A protein surface that mixes charged, oily and polar groups poses an awkward chemical problem: a binder has to cover it while making up for the hydrogen bonds to water that both partners give up. The site here, built from helices, strands and loops, is such a surface. It belongs to a NIPSNAP family containing protein, possibly a single domain of it, and the binder is a 126-residue nanobody.

Target sequence: MKTIQLRTYTIVDGEFDAFLEWWKEWMPRVRAAAGFGIEFAYAVRESNQFVWAVSIEGDEAAFLELESTYMASEGRAEAFAGVPQRVAVSKVGFVEALA

Starting nanobody: QVQLVESGGGSVQAGGSLRLSCAASGNTSSISDVGWFRQAPGKEREGVAALIVDGGTTYYADSVKGRFTVSLDNAKNTVYLQMNSLKPEDTALYYCAAITKSLTGGRFEPEFYNYWGQGTQVTVSA

Co-folded model of the target and the binder:
């Protein structure tokens, strides 16, 4: 069983390229080290949006437990150290894959 | 880096009160916002209360307005969550989180928070 979490961000005007550079530098490695897979990651430049999805092999309870550990982890703290918040709006939720 | 440690959780009967503490250490002068979040079993982490350090403005989720109060003790680098009139649905693991630079004044979006504590359990029995 795979649990998938969709993450949709609108990025602060003028911060899009800096956000992408930071995301590419840190998120694939830090998420993988924590036990997450990344299903996809898309930059939607016309609207300053970034859409990506993370997953685990397990149910929602297992996902939330792993997410809790990840959020407090040293690896995540290192990735976010001194980084300005570039996400203006965020929508995050579990999704069902249809394709 | 910043470290956050929550304390003050426990068990209480409905109608009771608890005060949670979030002690911050490390580069604490860089903290601009502090938030309290909670996560019940099988549910996603949700925002409860937030405080902007500069000016002391506070925000609350609708489900806790009038019952919970967030406050800051700058001398102790500690943020408190006073929880009154507790209900069974307040049962959750409560987390403290901090933002070091906010471009948008993010409040209840977990993705806005740079640092997180490991949580303290609150259990409210009927």
């Amino acid at each position: 069983m795979k649990t998938i979490q969709l993450r949709t961000y609108t990025i602060v005007d003028g911060e899009f390229d800096a956000f992408l550079e930071w995301w590419k530098e840190w998120m694939p490695r830090v998420r993988a080290a924590a036990g997450f897979g990344i299903e996809f990651a898309y930059a939607v430049r016309e609207s300053n949006q970034f859409v990506w999805a993370v997953s685990i092999e397990g149910d929602e309870a297992a996902f939330l437990e792993l997410e809790s550990t990840y959020m407090a982890s040293e690896g995540r703290a290192e990735a976010f150290a001194g980084v300005p918040q570039r996400v203006a709006v965020s929508k995050v939720g579990f999704v069902e894959a249809l394709a | 880096q910043v470290q956050l440690v929550e304390s003050g959780g426990g068990s209480v009967q409905a109608g009771g009160s608890l005060r949670l503490s979030c002690a911050a250490s490390g580069n604490t002068s860089s903290i601009s916002d502090v938030g309290w979040f909670r996560q019940a079993p099988g549910k996603e982490r949700e925002g409860v209360a937030a405080l902007i350090v500069d000016g002391g403005t506070t925000y609350y989720a609708d489900s806790v307005k009038g019952r919970f109060t967030v406050s800051l003790d700058n001398a102790k680098n500690t943020v408190y969550l006073q929880m009154n009139s507790l209900k069974p649905e307040d049962t959750a693991l409560y987390y403290c989180a901090a933002i070091t630079k906010s471009l948008t004044g993010g409040r209840f979006e977990p993705e806005f928070y740079n640092y997180w504590g490991q949580g303290t359990q609150v259990t409210v029995s009927a």

Residues are numbered sequentially along each chain, not by an antibody scheme. All structures and binding outcomes here come from computation, and none from experiment.

At the start, the nanobody's CDR3 loop lies against target residues including R7, R76 and the stretch from F80 to A88, while its framework meets S68 and M71. Each variant makes one replacement in the reference, the best design so far. Replacements always refer to the nanobody.

## Variant 1: E109D

Problem: What happens when E109D shortens an acidic side chain in CDR3?

Solution: Predicted binding is stronger. The glutamate only grazes target S90, whereas the aspartate hydrogen-bonds to it, although binder L103 loses contact with target P84. The shorter chain probably places the same charge better against this strand. E109D is carried into the reference.

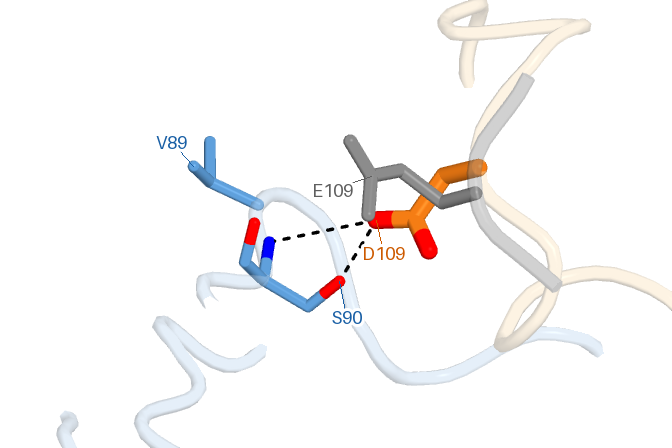
E109D beside target V89 and S90, with the old side chain gray, the new one orange and target residues blue, as in all close-ups. Dashes in these pictures mark polar contacts in a single prediction; a bond that most other predictions lack is treated as absent in the text.

## Variant 2: T100V

Problem: Does it matter if T100V trades a CDR3 hydroxyl for a methyl group?

Solution: The variant ranks about the same. Threonine has no consistent target contact, and the similarly shaped valine merely brushes target G82. Neither seems to contribute much in this pose, and the reference keeps T100.

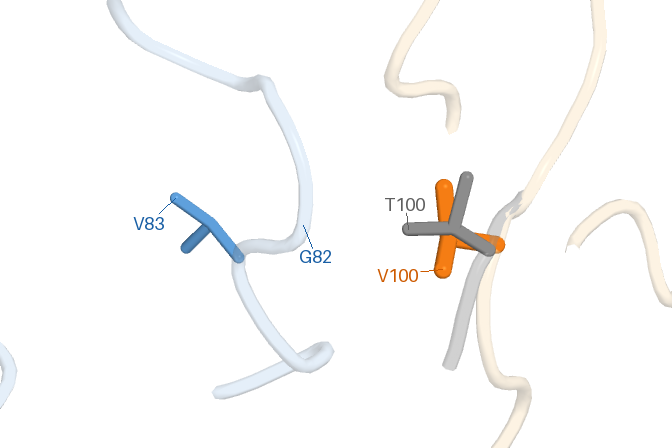
T100V near target G82 and V83.

## Variant 3: S102Y

Problem: How does CDR3 respond when S102Y puts an aromatic ring in place of a small side chain?

Solution: The variant underperforms in silico. Serine lightly touches target Q85, while the tyrosine variant cannot be placed reliably on the target. Bulk may disturb the loop, but there are no dependable new contacts to confirm that. S102 stays.

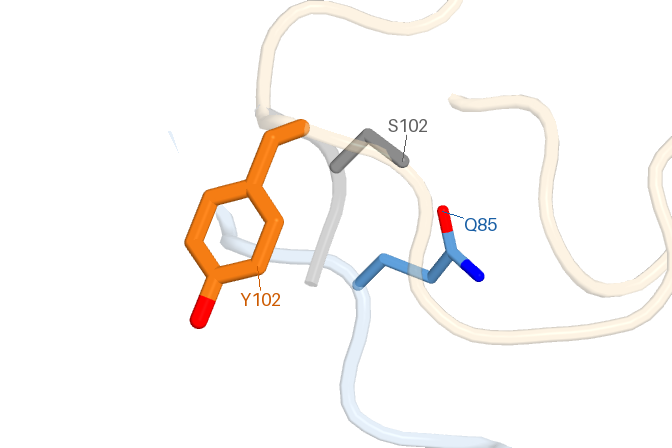
S102Y near target Q85, with the variant overlaid on the earlier design's pose.

## Variant 4: D109N

Problem: What follows when D109N keeps the side chain's size and removes its charge?

Solution: Predicted binding is weaker. Aspartate hydrogen-bonds to target S90, and with asparagine the binding pose becomes uncertain. Since an amide can also form hydrogen bonds, the negative charge itself probably matters. The reference retains D109.

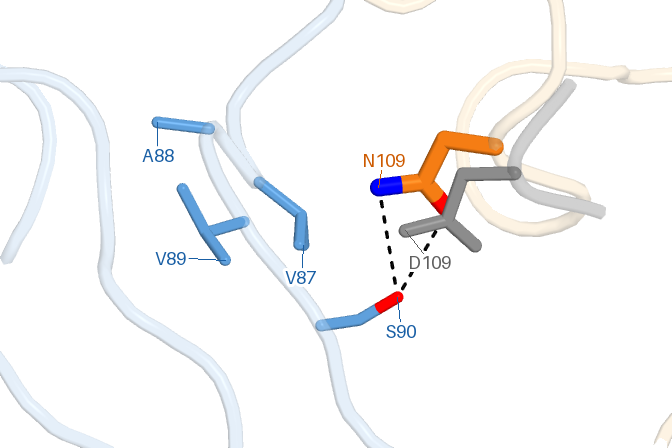
D109N alongside target V87, A88, V89 and S90.

## Variant 5: F112L

Problem: What does F112L do by exchanging a CDR3 ring for a branched aliphatic chain?

Solution: The variant ranks far better. Phenylalanine rests against target Q85 and A88, whereas leucine contacts Q85 and V87, and the nanobody shifts. Binder I99 reaches target Q85, and framework E44 meets target L64, though it also approaches the like-charged E60. Binder Q1 leaves target A77, L103 loses its packing against target Q85, and E111 gives up a salt bridge to target R7.

The smaller leucine plausibly lets the whole loop settle differently, so the gain need not come from its own contacts alone. F112L joins E109D in the reference.

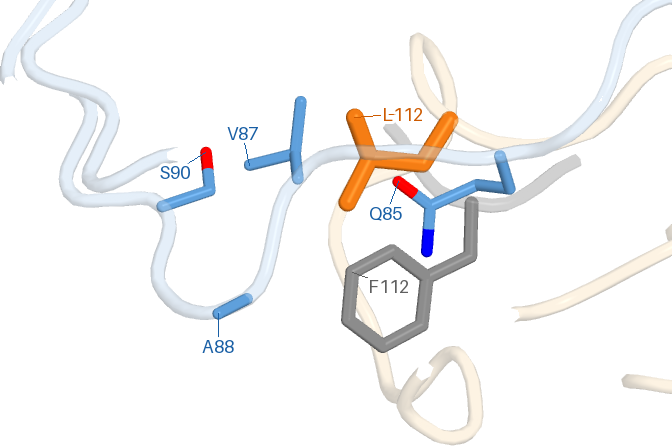
F112L among target Q85, V87, A88 and S90.

## Variant 6: E111K

Problem: What is the effect of reversing a CDR3 charge with E111K?

Solution: Predicted binding is much weaker. In the shifted reference, E111 forms salt bridges with target R31 and R76, hydrogen-bonds to Y70, and lies against R7, Y70 and F80. Its backbone also bonds to R76. The lysine variant has no trustworthy pose, likely because it brings positive charge to a cluster of arginines. E111 stays.

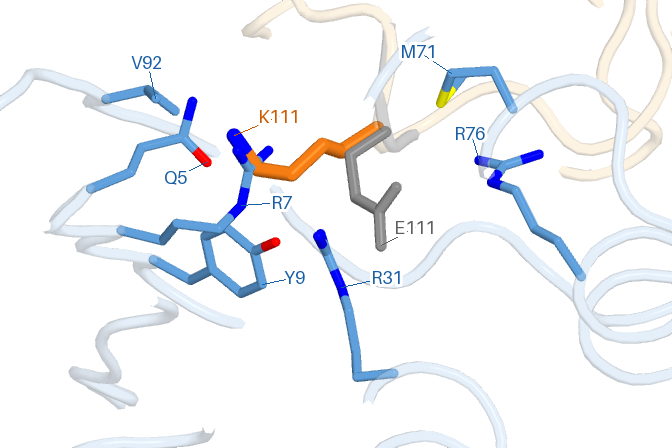
E111K overlaid on the earlier design's pose, with target residues including R7, R31 and R76.

## Variant 7: N114I

Problem: How does the design fare when N114I turns an amide late in CDR3 into a hydrocarbon?

Solution: It ranks far worse. Asparagine hydrogen-bonds to the backbone of target F80 and V83. Isoleucine instead leans on A77 and F80, and its backbone bonds to R76. The nanobody moves, regaining the salt bridge from its E111 to target R7 but losing contacts from its I99 to target Q85 and its E44 to target L64. Nonpolar contact apparently cannot substitute for the amide's bonds, and N114 remains.

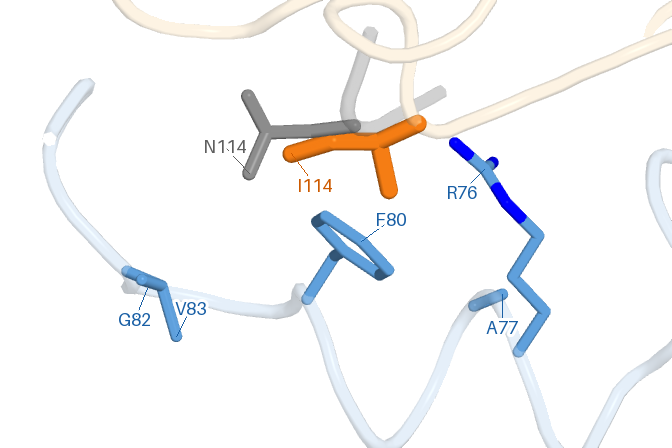
N114I with target R76, A77, F80, G82 and V83.

## Variant 8: E111F

Problem: What if E111F replaces the CDR3 glutamate with an uncharged aromatic residue?

Solution: The replacement is computed to be highly unfavorable. The glutamate's links to target R31, R76 and Y70 give way to a complex that cannot be modelled with confidence. Rings can stack against arginines, but that seems a poor substitute for charge pairing here. The reference is unchanged.

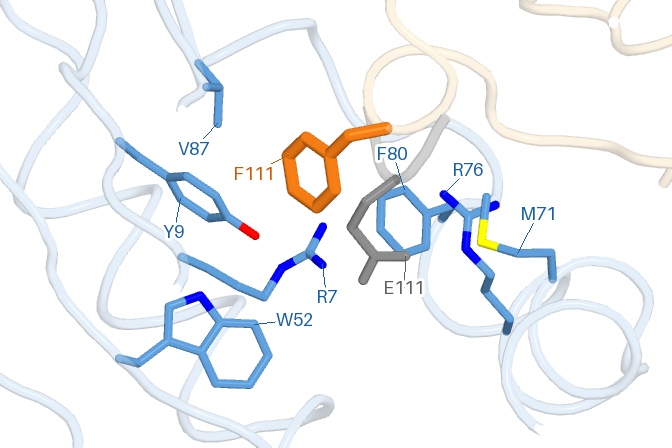
E111F amid target residues including R7, Y9, W52, R76 and F80.

## Variant 9: S102Y

Problem: How does S102Y behave now that the reference carries leucine at 112?

Solution: It ranks far worse. Serine's faint contact with target Q85 disappears, and tyrosine finds no lasting partner. Its neighbors K101 and L103 lose their backbone pairing with Q85, and L103 leaves target E15. New hydrogen bonds from binder T100 to target V83 and from the L112 backbone to Q85 do not compensate. The ring may act indirectly, by reshaping the loop. S102 is kept.

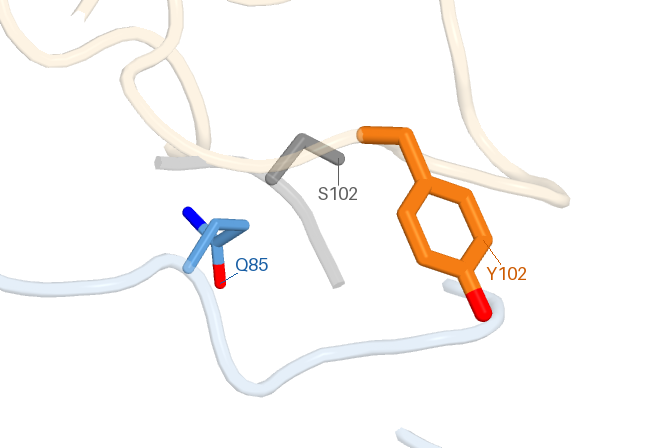
S102Y beside target Q85.

## Variant 10: E111T

Problem: What comes of placing a small, neutral, polar residue in CDR3 with E111T?

Solution: The variant underperforms by a wide margin in silico. Threonine touches and hydrogen-bonds to target R7 and keeps the backbone bond to R76. It lacks the glutamate's salt bridges to R31 and R76 and its bond to Y70, and binder L103 also leaves target V12. Polarity without charge or reach appears insufficient, so E111 stays.

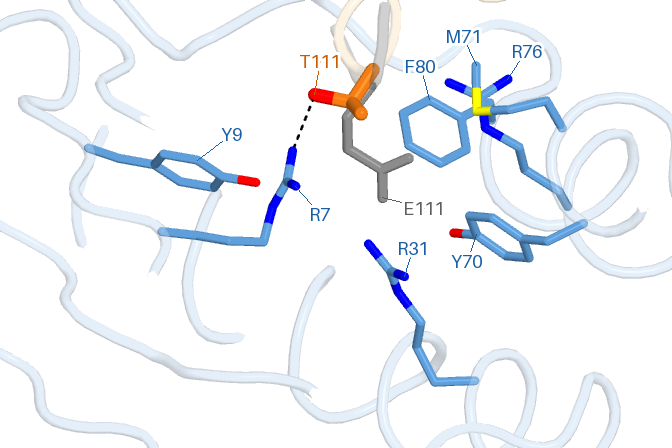
E111T with target residues including R7, R31, Y70 and R76.

## Variant 11: N114Q

Problem: What changes when N114Q lengthens the CDR3 amide by one carbon?

Solution: Predicted binding is weaker. Glutamine keeps the hydrogen bond to the target V83 backbone and contacts F80, P84 and Q85, but loses the bond to F80. Binder K101 gains a salt bridge to target E15 and T104 pairs with target A88, while K101's backbone pairing and I99's contact with target Q85 vanish. The amide's exact reach seems to matter, and the reference keeps asparagine.

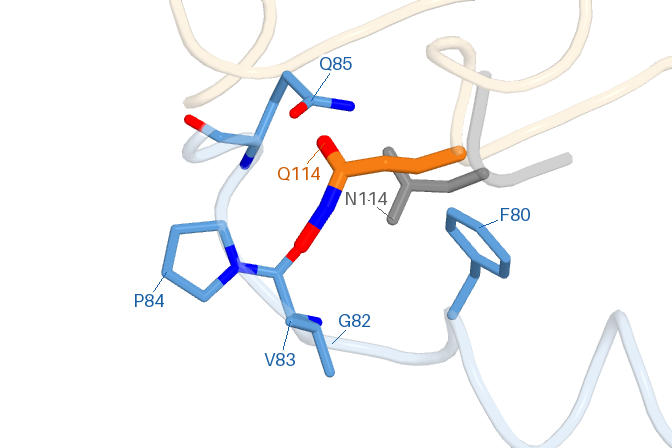
N114Q along target F80, G82, V83, P84 and Q85.

## Variant 12: L103Q

Problem: What happens when L103Q makes a nonpolar CDR3 residue polar?

Solution: Predicted binding is essentially unchanged. Leucine contacts target V12 and E15 and pairs with the Q85 backbone. Glutamine still touches V12 and hydrogen-bonds to E15, but both it and binder K101 lack the backbone pairing with Q85. Gains and losses may cancel, or these contacts may count for little. L103 stays for now.

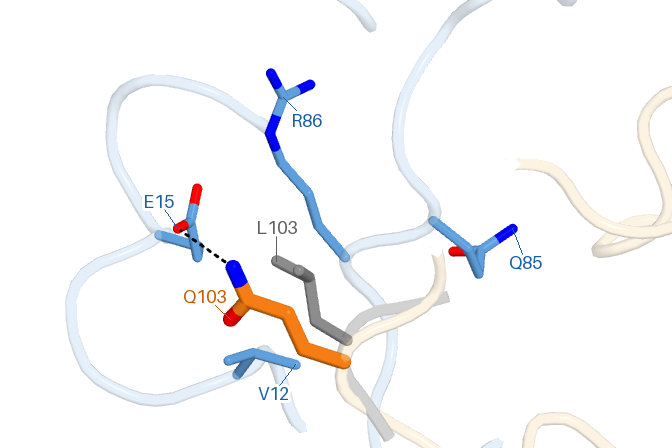
L103Q near target V12, E15, Q85 and R86.

## Variant 13: L112Y

Problem: What results from L112Y, which gives this CDR3 position a hydroxyl-bearing ring?

Solution: The variant ranks far worse. Leucine contacts target Q85 and V87, but tyrosine keeps only Q85, and the pose shifts. Target R7 trades its salt bridge with binder D109 for one with E111, and framework E44 leaves target L64. This partly reverses the rearrangement seen with F112L, suggesting that aromatic bulk here prevents the preferred seating. Leucine is retained.

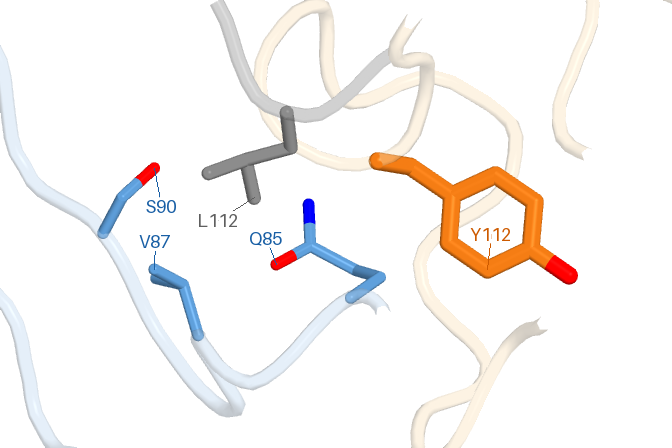
L112Y against target Q85, V87 and S90.

## Variant 14: N114L

Problem: How does N114L fare, with a hydrocarbon shaped roughly like the CDR3 asparagine?

Solution: Predicted binding is much weaker. Leucine's side chain cannot reproduce asparagine's hydrogen bonds to the backbone of target F80 and V83, and no reliable pose emerges. Taken with isoleucine and glutamine, this suggests a need for both polarity and the proper length. N114 stays.

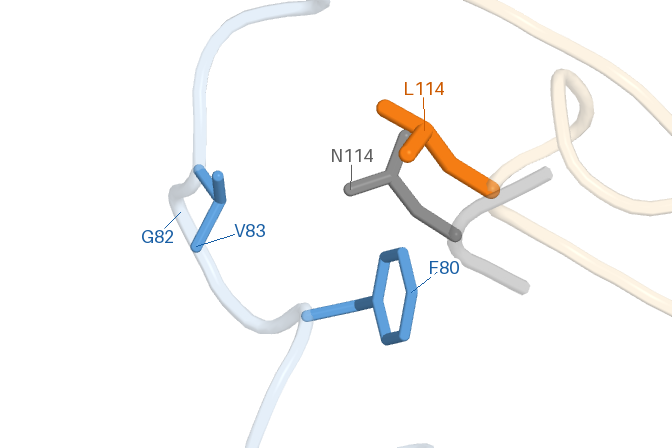
N114L near target F80, G82 and V83.

## Variant 15: L103P

Problem: What does L103P do by constraining the CDR3 backbone?

Solution: The variant outperforms the reference in silico. Proline gives up leucine's contacts with target V12 and E15 and its backbone pairing with Q85, only skimming Q85, V87 and A88. Binder T100 now hydrogen-bonds to the Q85 backbone. Binder K101 moves from target P84 to V12 and exchanges its backbone pairing with Q85 for a different hydrogen bond to that residue. Framework E44 no longer sits close to target E60.

Proline's own contacts hardly explain the gain, which may come from a loop shape that suits its neighbors. L103P enters the reference.

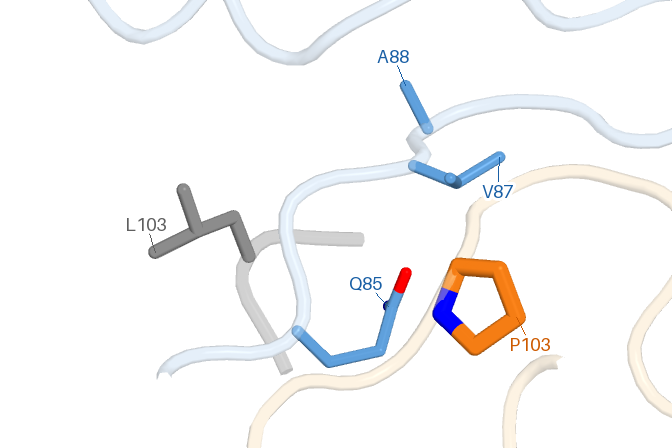
L103P with target Q85, V87 and A88, the old binder overlaid on the new pose.

## Variant 16: E111R

Problem: What is the effect of E111R, which puts a long, basic hydrogen-bond donor in CDR3?

Solution: It is computed to be strongly unfavorable. Glutamate still pairs with target R31 and R76 and bonds to Y70 in the reference, whereas arginine leaves the pose unresolved. Repulsion is plausible, but neutral residues also fare badly, so losing the negative charge is the likelier common cause. E111 remains.

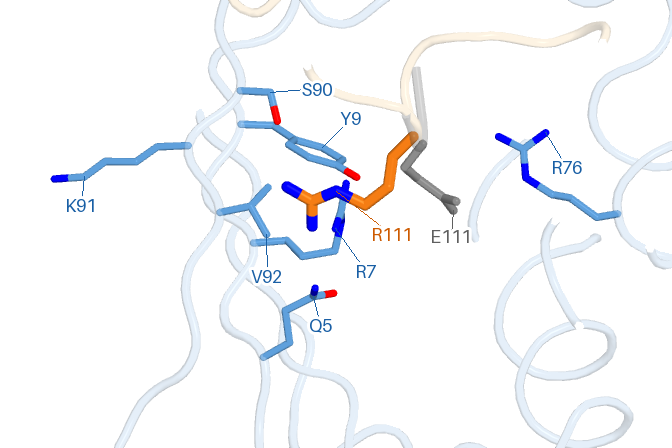
E111R overlaid on the earlier design's pose, with target residues including R7, Y9 and R76.

## Variant 17: D109Q

Problem: What happens when D109Q swaps the CDR3 aspartate for a longer, neutral amide?

Solution: The variant ranks far worse. D109 forms a salt bridge with target R7 and both touches and hydrogen-bonds to S90, while the glutamine variant has no dependable placement. Since glutamate and asparagine also trail aspartate, short reach and negative charge both appear to count. D109 is kept.

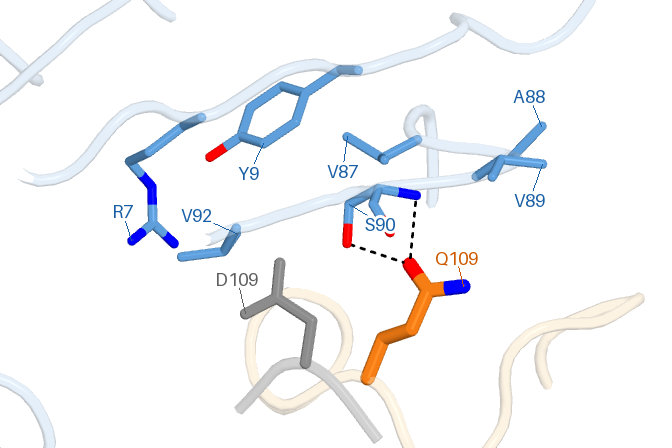
D109Q with target residues including R7, V87, A88 and S90.

## Variant 18: Y115N

Problem: What follows when Y115N replaces the ring at the end of CDR3 with a small amide?

Solution: Predicted binding is much weaker. Tyrosine lies against target A81 and hydrogen-bonds to the G82 backbone, while asparagine makes no persistent contact. The bonds from binder T100 to target Q85 rearrange, and binder K101 loses its hold on target V12 and its backbone bond to Q85. Asparagine is probably too short to reach this loop, and Y115 stays.

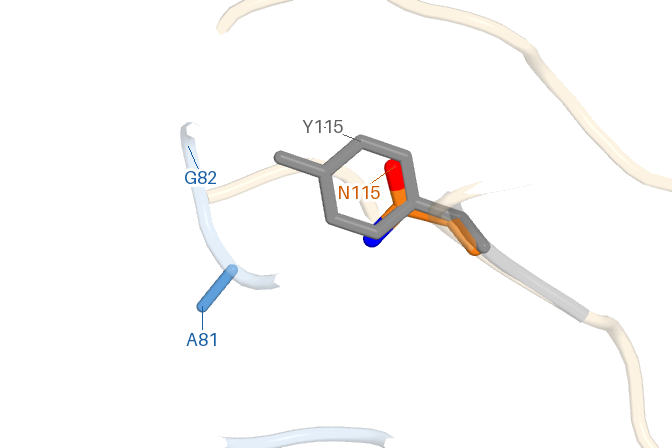
Y115N near target A81 and G82.

## What this target wants

The best design overall combines E109D, F112L and L103P. It ranks far better than the start, and its interface is predicted with confidence.

Final nanobody: QVQLVESGGGSVQAGGSLRLSCAASGNTSSISDVGWFRQAPGKEREGVAALIVDGGTTYYADSVKGRFTVSLDNAKNTVYLQMNSLKPEDTALYYCAAITKSPTGGRFDPELYNYWGQGTQVTVSA

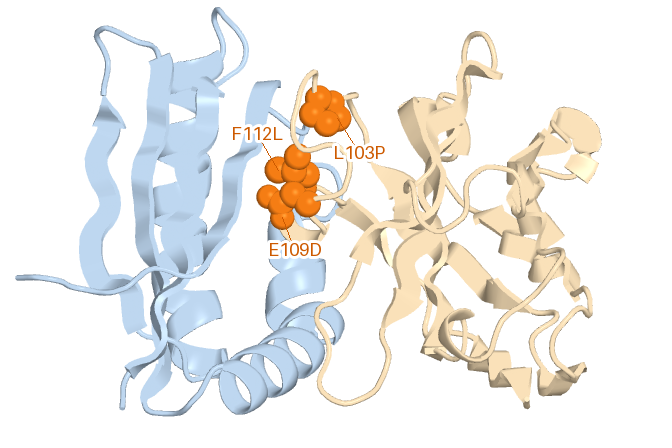
The final complex, with the target pale blue, the binder pale orange and side chains that differ from the start as orange spheres.

The predictions favor a CDR3 that meets the target's arginines with well-placed acids: glutamate at 111 for target R31, R76 and Y70, and the shorter aspartate at 109 for target R7 and S90. Along the target's F80 to V87 stretch, they favor asparagine at 114 to bond with the backbone, tyrosine at 115 to reach A81 and G82, and a compact leucine at 112 against Q85 and V87.

Loop shape also appears to matter, with proline preferred at 103 and serine over tyrosine at 102. In the final model, binder T104 and G105 pair with the target backbone at A88 and S90, and the framework contacts target L64, S68 and M71, though no variant tests those binder positions.

The changes to avoid, by these predictions, are neutral or positive residues at 111, amides at 109, aromatic rings at 102 or 112, nonpolar or longer side chains at 114, and a small amide in place of the ring at 115.